# Tuning a minibinder against adenylate kinase

The target was a protein annotated as an adenylate kinase from Pseudomonadota, possibly a single domain of it.

Target sequence: MDLTRTLVIGNSGSGKSWLAERIAVHSGAAYVDLDLIHWLPGGYDVARERSEAIRLVQLAAEADRWVIEGIYGWLVNEVLADASALFWLCLDESECVANIRRRGVRRNGSLEAFDALQEWTTTYRSRTGSSSYVAHRTIFDRFSGDKKILLSRDAVTEFVGQLPL

Starting 68-residue minibinder: MIKDIIILILIILEKFHPDKYEEFAKKLKEAEGDPEKAKKVLKKIIEFLKNRNKTLHNFYEKLLKKLD

Computed backbone of the complex, before any changes:
Amino acid sequence: MDLTRTLVIGNSGSGKSWLAERIAVHSGAAYVDLDLIHWLPGGYDVARERSEAIRLVQLAAEADRWVIEGIYGWLVNEVLADASALFWLCLDESECVANIRRRGVRRNGSLEAFDALQEWTTTYRSRTGSSSYVAHRTIFDRFSGDKKILLSRDAVTEFVGQLPL
Amino acid sequence: MIKDIIILILIILEKFHPDKYEEFAKKLKEAEGDPEKAKKVLKKIIEFLKNRNKTLHNFYEKLLKKLD
Repeated sequence: MDLTRTLVIGNSGSGKSWLAERIAVHSGAAYVDLDLIHWLPGGYDVARERSEAIRLVQLAAEADRWVIEGIYGWLVNEVLADASALFWLCLDESECVANIRRRGVRRNGSLEAFDALQEWTTTYRSRTGSSSYVAHRTIFDRFSGDKKILLSRDAVTEFVGQLPL
Repeated sequence: MIKDIIILILIILEKFHPDKYEEFAKKLKEAEGDPEKAKKVLKKIIEFLKNRNKTLHNFYEKLLKKLD
């Protein structure tokens, strides 16, 4: 599997960052979290302008080696043609919520925002837009390079254990 | 172009060098009204990142070239 330019997609709480960081270390790649491109600094409540976010993800993808991870299918699509590998972390939503609860309320976060994130996470298969199950499935089905669906936390851990070191 | 590089560099600094983020963000803000000073500050920050990550050397060199 060619991990030189890797995309990692999936729901909130699915372990995208955990997997992406370990692939980035393994490959000597730039690691990019799409939450930091999508949201303005100082919180997760004001989105960056769309054209600016696109320019930023494209600039990051100029690295020779990269791992880009996120939920935002519309940003993923901007670099999909440049990717060598695609991982879709498609865990049960209840497991994703359990992972979010285990981490707890982030610094400067409100209980209302934390509860909203948990509720939103449950809607992965029913919601619309580019951060949905349907959007991620469409991206995965279209991708012609090396790709893998990981259905559980154990599957993610097993994959990482198989990486040559 | 320069604005986009500044934003990406600040994202990298906040994530991977949080102890330097406020210092470097302040220096970039102080240079905001002077394009040549801003470019000079930004080049120094990119050199700092390049020297601390050898696997991303070529990427940071590409960014430095865009500032020339």

The site on the target combined a hydrophobic helical surface (L36, I37, L56, L59, A60) with a strand running from A30 to D33. It also offered several charged side chains, including R48, E52, R55, E62, D64 and R65.

In the binder's first helix, I7, L8 and I11 covered the hydrophobic surface, while D4 formed a salt bridge with target R55. A binder loop met target G28 and A30, and the fourth helix lay along target L59 to D64. All structures and outcomes here reflect a computer model's view of the interface, not lab measurements.

## Round 1: L to I at position 56, F to Y at position 59

Relative to the starting design, this pair was predicted to benefit binding. Binder I56 kept the leucine's contact with target A30 and added A29. Binder Y59 rested against target E62 and A63 as phenylalanine had, and also hydrogen-bonded to the backbone of target L59. Gaining a bond without losing ring packing plausibly helped, though neither substitution was tested alone. Both were carried forward.

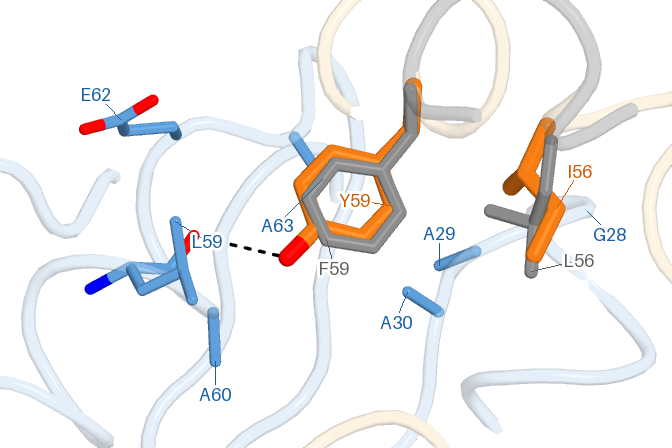
F to Y at position 59 and L to I at position 56 near target A29, A30, L59 and E62, with old side chains gray, new ones orange and target residues blue. Throughout, dashed lines are the polar contacts of just the one model drawn; the text follows the consensus of the predictions, so the two can differ.

## Round 2: I to Q at position 7, F to L at position 16

With Q7 and L16 in place, the binder underperformed the running best in the prediction. Glutamine kept the isoleucine's contact with target L56 and hydrogen-bonded to target R48, but leucine lost the phenylalanine's packing against target Y31. The new bond may not have repaid the loss of hydrophobic surface.

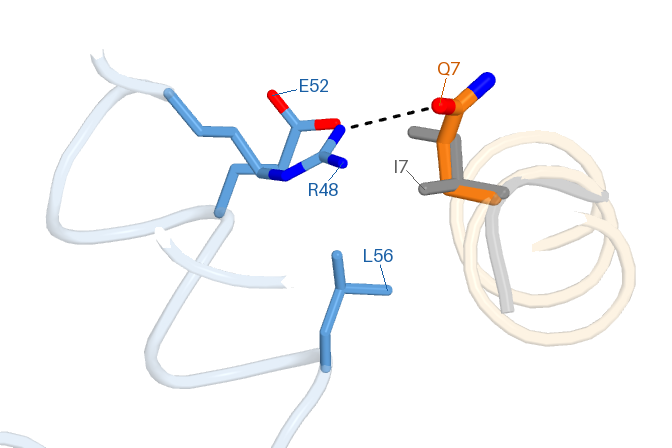
I to Q at position 7, beside target R48, E52 and L56.

## Round 3: I to K at position 7, E to D at position 14

When K7 and D14 went into the binder, predicted affinity fell sharply. Lysine still touched target L56 and gained a salt bridge to target E52, but it also approached the positive target R55, which may have offset that attraction. Binder position 14 had no steady contact before or after.

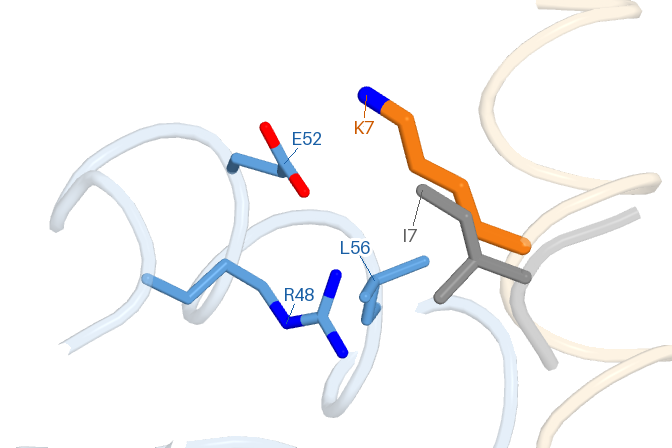
I to K at position 7, with target R48, E52 and L56.

## Round 4: I to Y at position 7, I to W at position 56

These two aromatics were likely detrimental to binding, compared with the running best. Binder Y7 touched target E52 as well as L56. Binder W56 kept target A30 but lost A29, and the neighboring T55 lost its hydrogen bond to the target G28 backbone. The bulky indole may have displaced the loop.

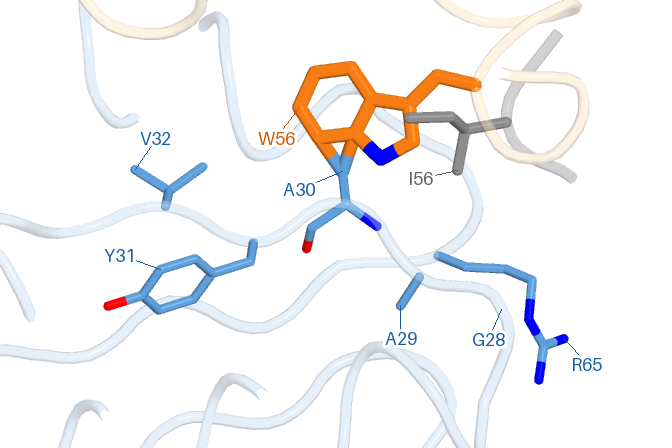
I to W at position 56, near target G28, A29, A30 and R65.

## Round 5: L to Y at position 8, L to F at position 63

Carrying Y8 and F63, the binder was predicted to fall far behind the running best. The rings met the same partners as the leucines: target L59 for both, plus A60 for Y8. Elsewhere, binder T55 lost its bond to target G28, and binder Y59 came off target E62. Perhaps the extra bulk changed how the binder sat.

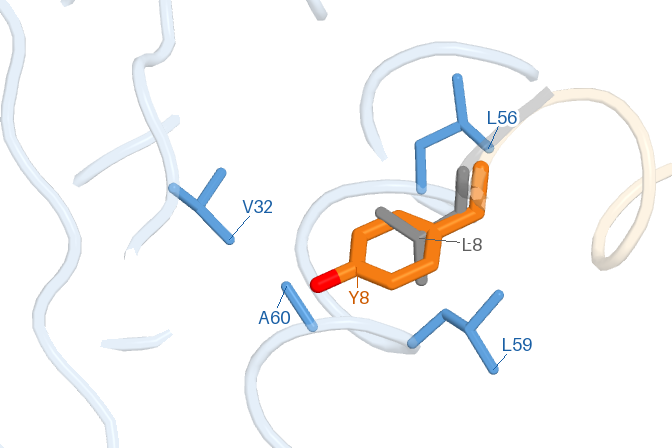
L to Y at position 8, among target V32, L56, L59 and A60.

## Round 6: I to W at position 5, I to L at position 56

Putting W5 and L56 into the binder lowered modelled affinity steeply. Tryptophan packed against target L59, which isoleucine had only grazed, while the restored leucine kept target A29 and A30. However, binder L63 lost target L59, and binder K62 lost its bond to the target E62 backbone. The tryptophan may have crowded out the fourth helix.

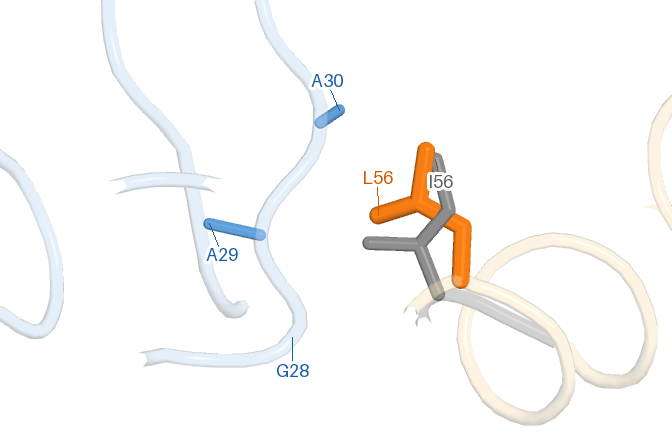
I to L at position 56 near target G28, A29 and A30, with the old binder overlaid on the new pose.

## Round 7: D to E at position 4, I to M at position 5

Against the running best, E4 and M5 were expected to harm binding. Glutamate kept the salt bridge to target R55, stayed near the like-charged E52 and reached target L56. Methionine, like isoleucine, hardly met target L59. Binder K66 lost its contact with that leucine, but these small shifts did not clearly explain the result.

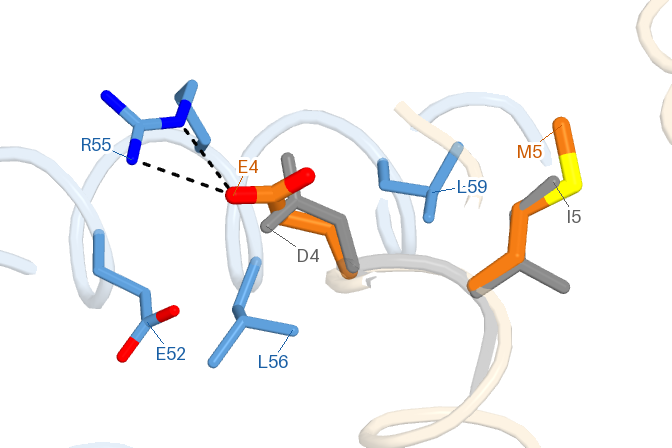
D to E at position 4 and I to M at position 5, with target E52, R55, L56 and L59.

## Round 8: T to V at position 55, L to F at position 63

With V55 and F63, the modelled binder did far worse than the running best. Valine touched target G28 and A29 but lost threonine's hydrogen bond to the G28 backbone, consistent with its lack of a hydroxyl. Binder F63 still met target L59. As in round 5, binder Y59 lost target E62, hinting that the shared phenylalanine disturbed the fourth helix.

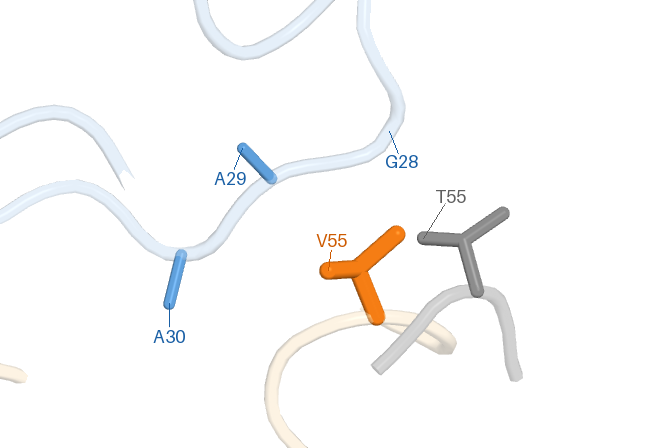
T to V at position 55, beside target G28, A29 and A30.

## Round 9: N to Q at position 53, T to K at position 55

When Q53 and K55 were introduced, predicted affinity rose. Glutamine brushed target A29 and A30, where asparagine had made no steady contact. Lysine packed against target G28 and R65 without threonine's hydrogen bond, so that bond was apparently dispensable.

Farther away, binder K15 switched its salt bridge from target E21 to D33, and binder F16 left target Y31. The gain may have come from this wider resettling. Both substitutions were kept.

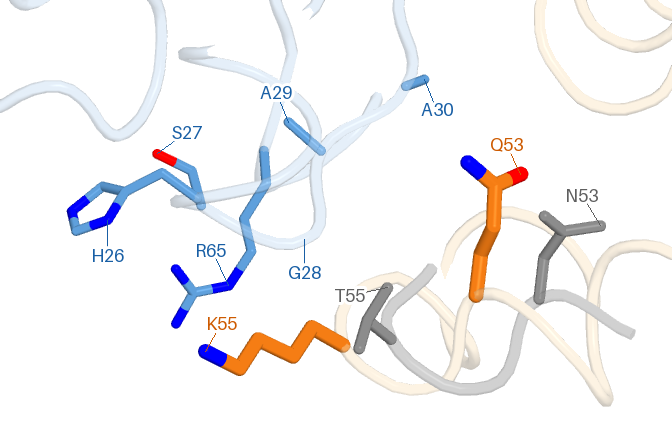
T to K at position 55 and N to Q at position 53, near target G28, A29, A30 and R65.

## Round 10: I to R at position 7, E to L at position 14

Relative to the new running best, this pair was predicted to be very detrimental. Arginine kept the contact with target L56 and, like lysine earlier, paired with target E52 while approaching R55. The same repulsion may have applied. Binder L14 only skimmed target L36 and P41, adding little to the glutamate's faint contact.

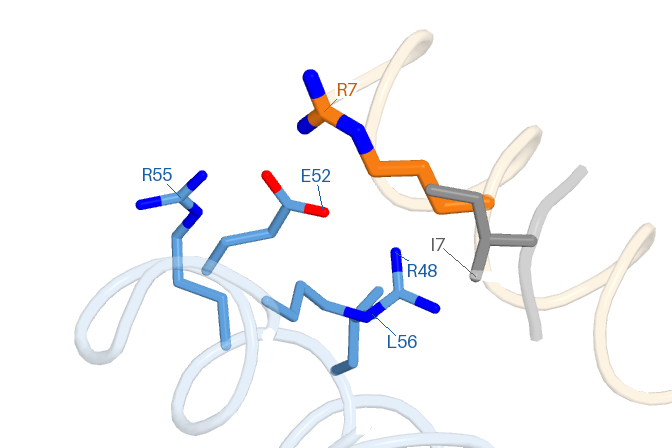
I to R at position 7, among target R48, E52, R55 and L56.

## Round 11: K to I at position 3, K to R at position 62

With I3 and R62 in place, the binder was predicted to outperform the running best. Binder K62 had by now been only grazing target E62, whereas arginine hydrogen-bonded to that backbone and formed a salt bridge with target D64. Its broad guanidinium group can serve two partners, making it the likelier contributor. Position 3 had no steady contact either way, though an indirect effect remained possible. Both were carried forward.

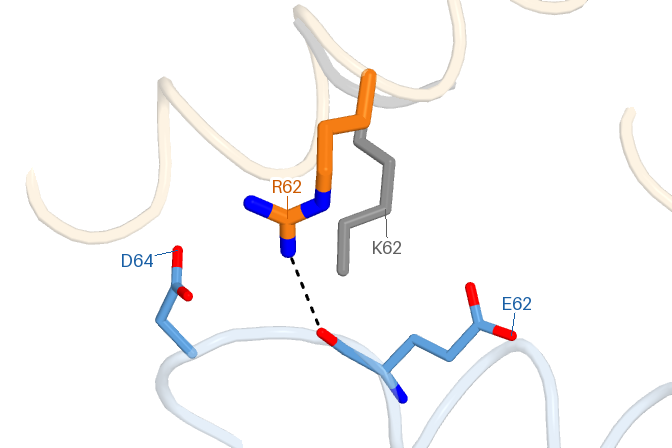
K to R at position 62, with target E62 and D64.

## Round 12: K to Q at position 55, L to V at position 63

Once Q55 and V63 went in, computed affinity dropped greatly. The binder could not be placed reliably, so its new contacts were unknown. Previously, K55 had lain against target G28 and R65, and L63 had lightly touched target L59. Valine is a poorer helix former than leucine and may have weakened the fourth helix.

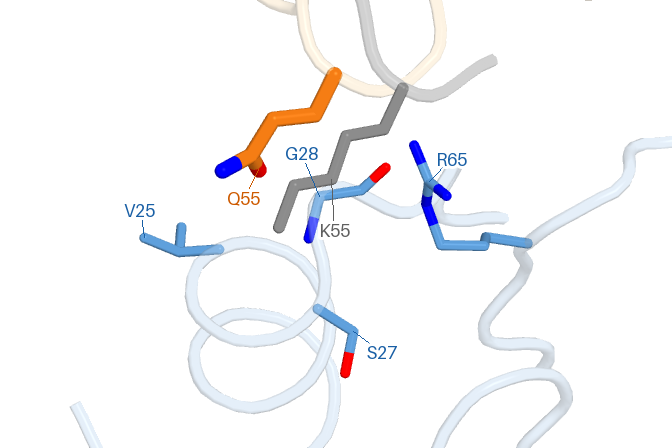
K to Q at position 55, near target S27, G28 and R65.

## Round 13: K to H at position 15, N to K at position 58

This pair was predicted to be roughly neutral for binding. Histidine kept target Y31 and gained E21, but gave up the lysine's contact with target L36 and its salt bridge to D33. Binder position 58 remained just within reach of target D64. The salt bridge therefore looked replaceable, but the running best stayed unchanged.

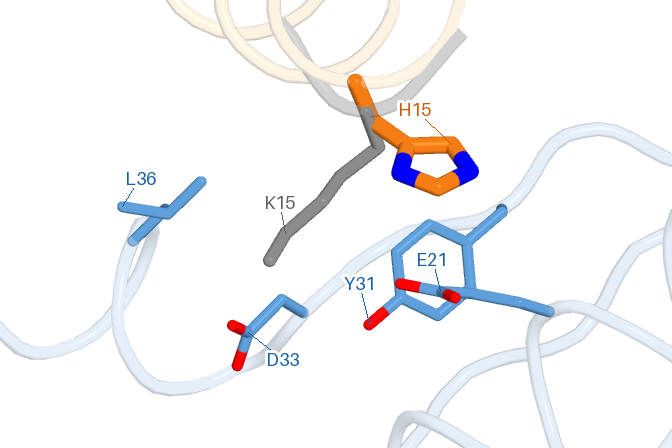
K to H at position 15, among target E21, Y31, D33 and L36.

## Round 14: K to E at position 15, K to R at position 66

Bearing E15 and R66, the binder trailed the running best by a wide predicted margin. No trustworthy pose emerged. Binder K15 and K66 had formed salt bridges with target D33 and E62, respectively. Arginine preserved the charge, so the stronger suspect was glutamate, placed where target E21 and D33 could repel it.

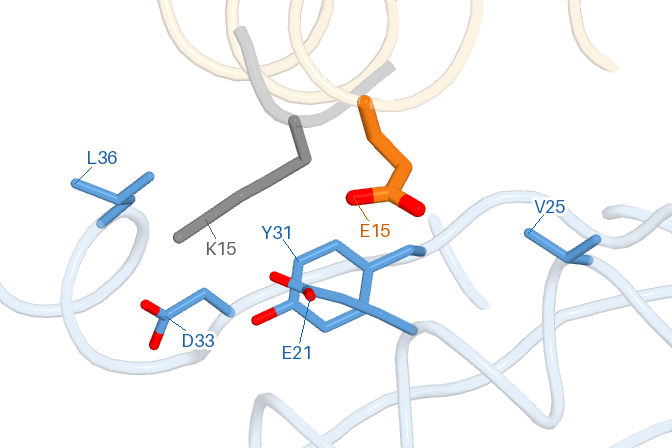
K to E at position 15, with target E21, Y31, D33 and L36.

## Round 15: D to N at position 4, I to T at position 7

When N4 and T7 entered the binder, expected affinity fell a long way, and the binding geometry became uncertain. Asparagine removed the charge that had paired with target R55, while threonine offered less hydrophobic surface for target L56. Either loss could have loosened the first helix's hold.

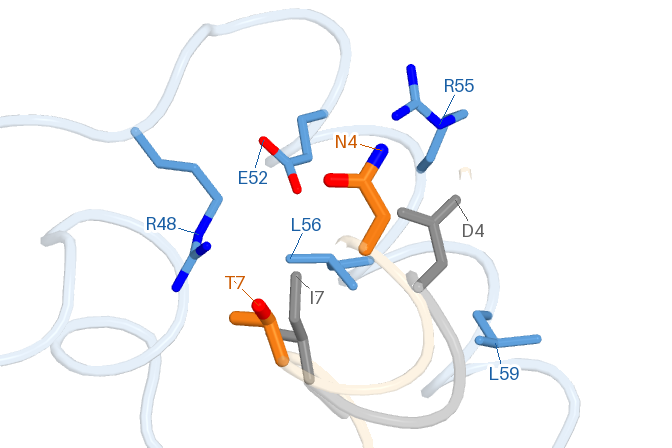
D to N at position 4 and I to T at position 7, overlaid on the earlier pose near target E52, R55 and L56.

## Round 16: L to Q at position 8, L to A at position 63

Compared with the running best, Q8 and A63 were modelled as highly damaging to binding. There was no dependable pose to inspect. Binder L8 had covered target L59 and A60, a nonpolar patch probably ill suited to an amide. Alanine also removed most of the side chain that had brushed target L59.

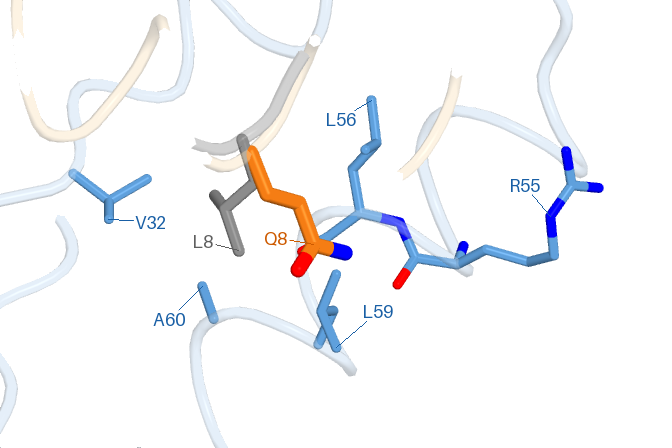
L to Q at position 8, superimposed on the earlier pose beside target L56, L59 and A60.

## Round 17: D to N at position 4, I to A at position 11

With N4 and A11 in place, the binder was predicted to underperform the running best badly. Asparagine still touched target L56 but lost the salt bridge to R55. Alanine kept target L36 but lost I37. New contacts elsewhere, including binder I12 with target V32, apparently did not compensate.

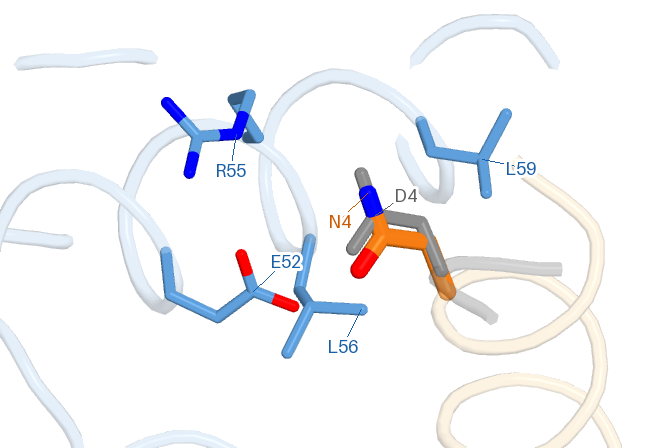
D to N at position 4, near target E52, R55, L56 and L59.

## The final design

The best design came from round 11 and was predicted to bind far better than the start, with a confidently modelled interface. It differed from the start by I3, Q53, K55, I56, Y59 and R62.

Final sequence: MIIDIIILILIILEKFHPDKYEEFAKKLKEAEGDPEKAKKVLKKIIEFLKNRQKKIHNYYERLLKKLD

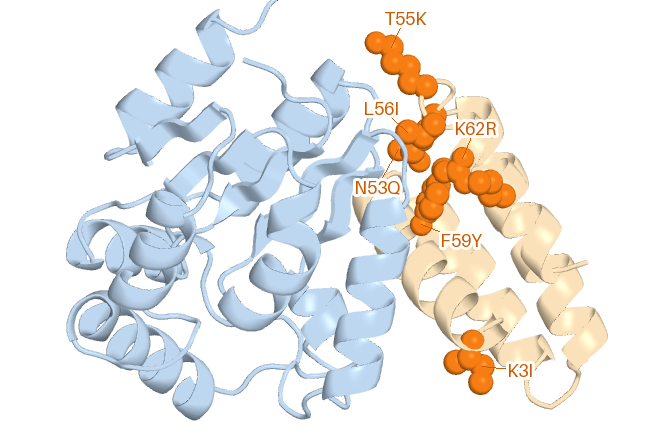
The final complex, with the target pale blue, the binder pale orange and side chains that differ from the start as orange spheres.

## What this target wants from a binder

Every round changed two residues, so preferences at single positions are inferences. On the binder's first helix, the predictions favored aspartate at position 4, facing target R55, followed by medium-sized aliphatic side chains: I7 on target L56, L8 on target L59 and A60, and I11 on target L36 and I37. Position 15, near target Y31 and the acidic E21 and D33, accepted lysine or histidine.

In the binder's loop, they favored K55 against target G28 and R65, and I56 against target A30. On the fourth helix, they favored side chains able to hydrogen-bond to the target backbone, namely Y59 and R62, along with positive charges at positions 62 and 66 to meet target D64 and E62.

The predictions argued against polar or charged residues at binder position 7, even when these added a bond, and against large aromatics at positions 5, 7, 8 and 56. Designs also fared poorly when they neutralized or lengthened D4, made position 8 polar, shortened I11, put an acid at position 15, or replaced L63 with something larger or smaller.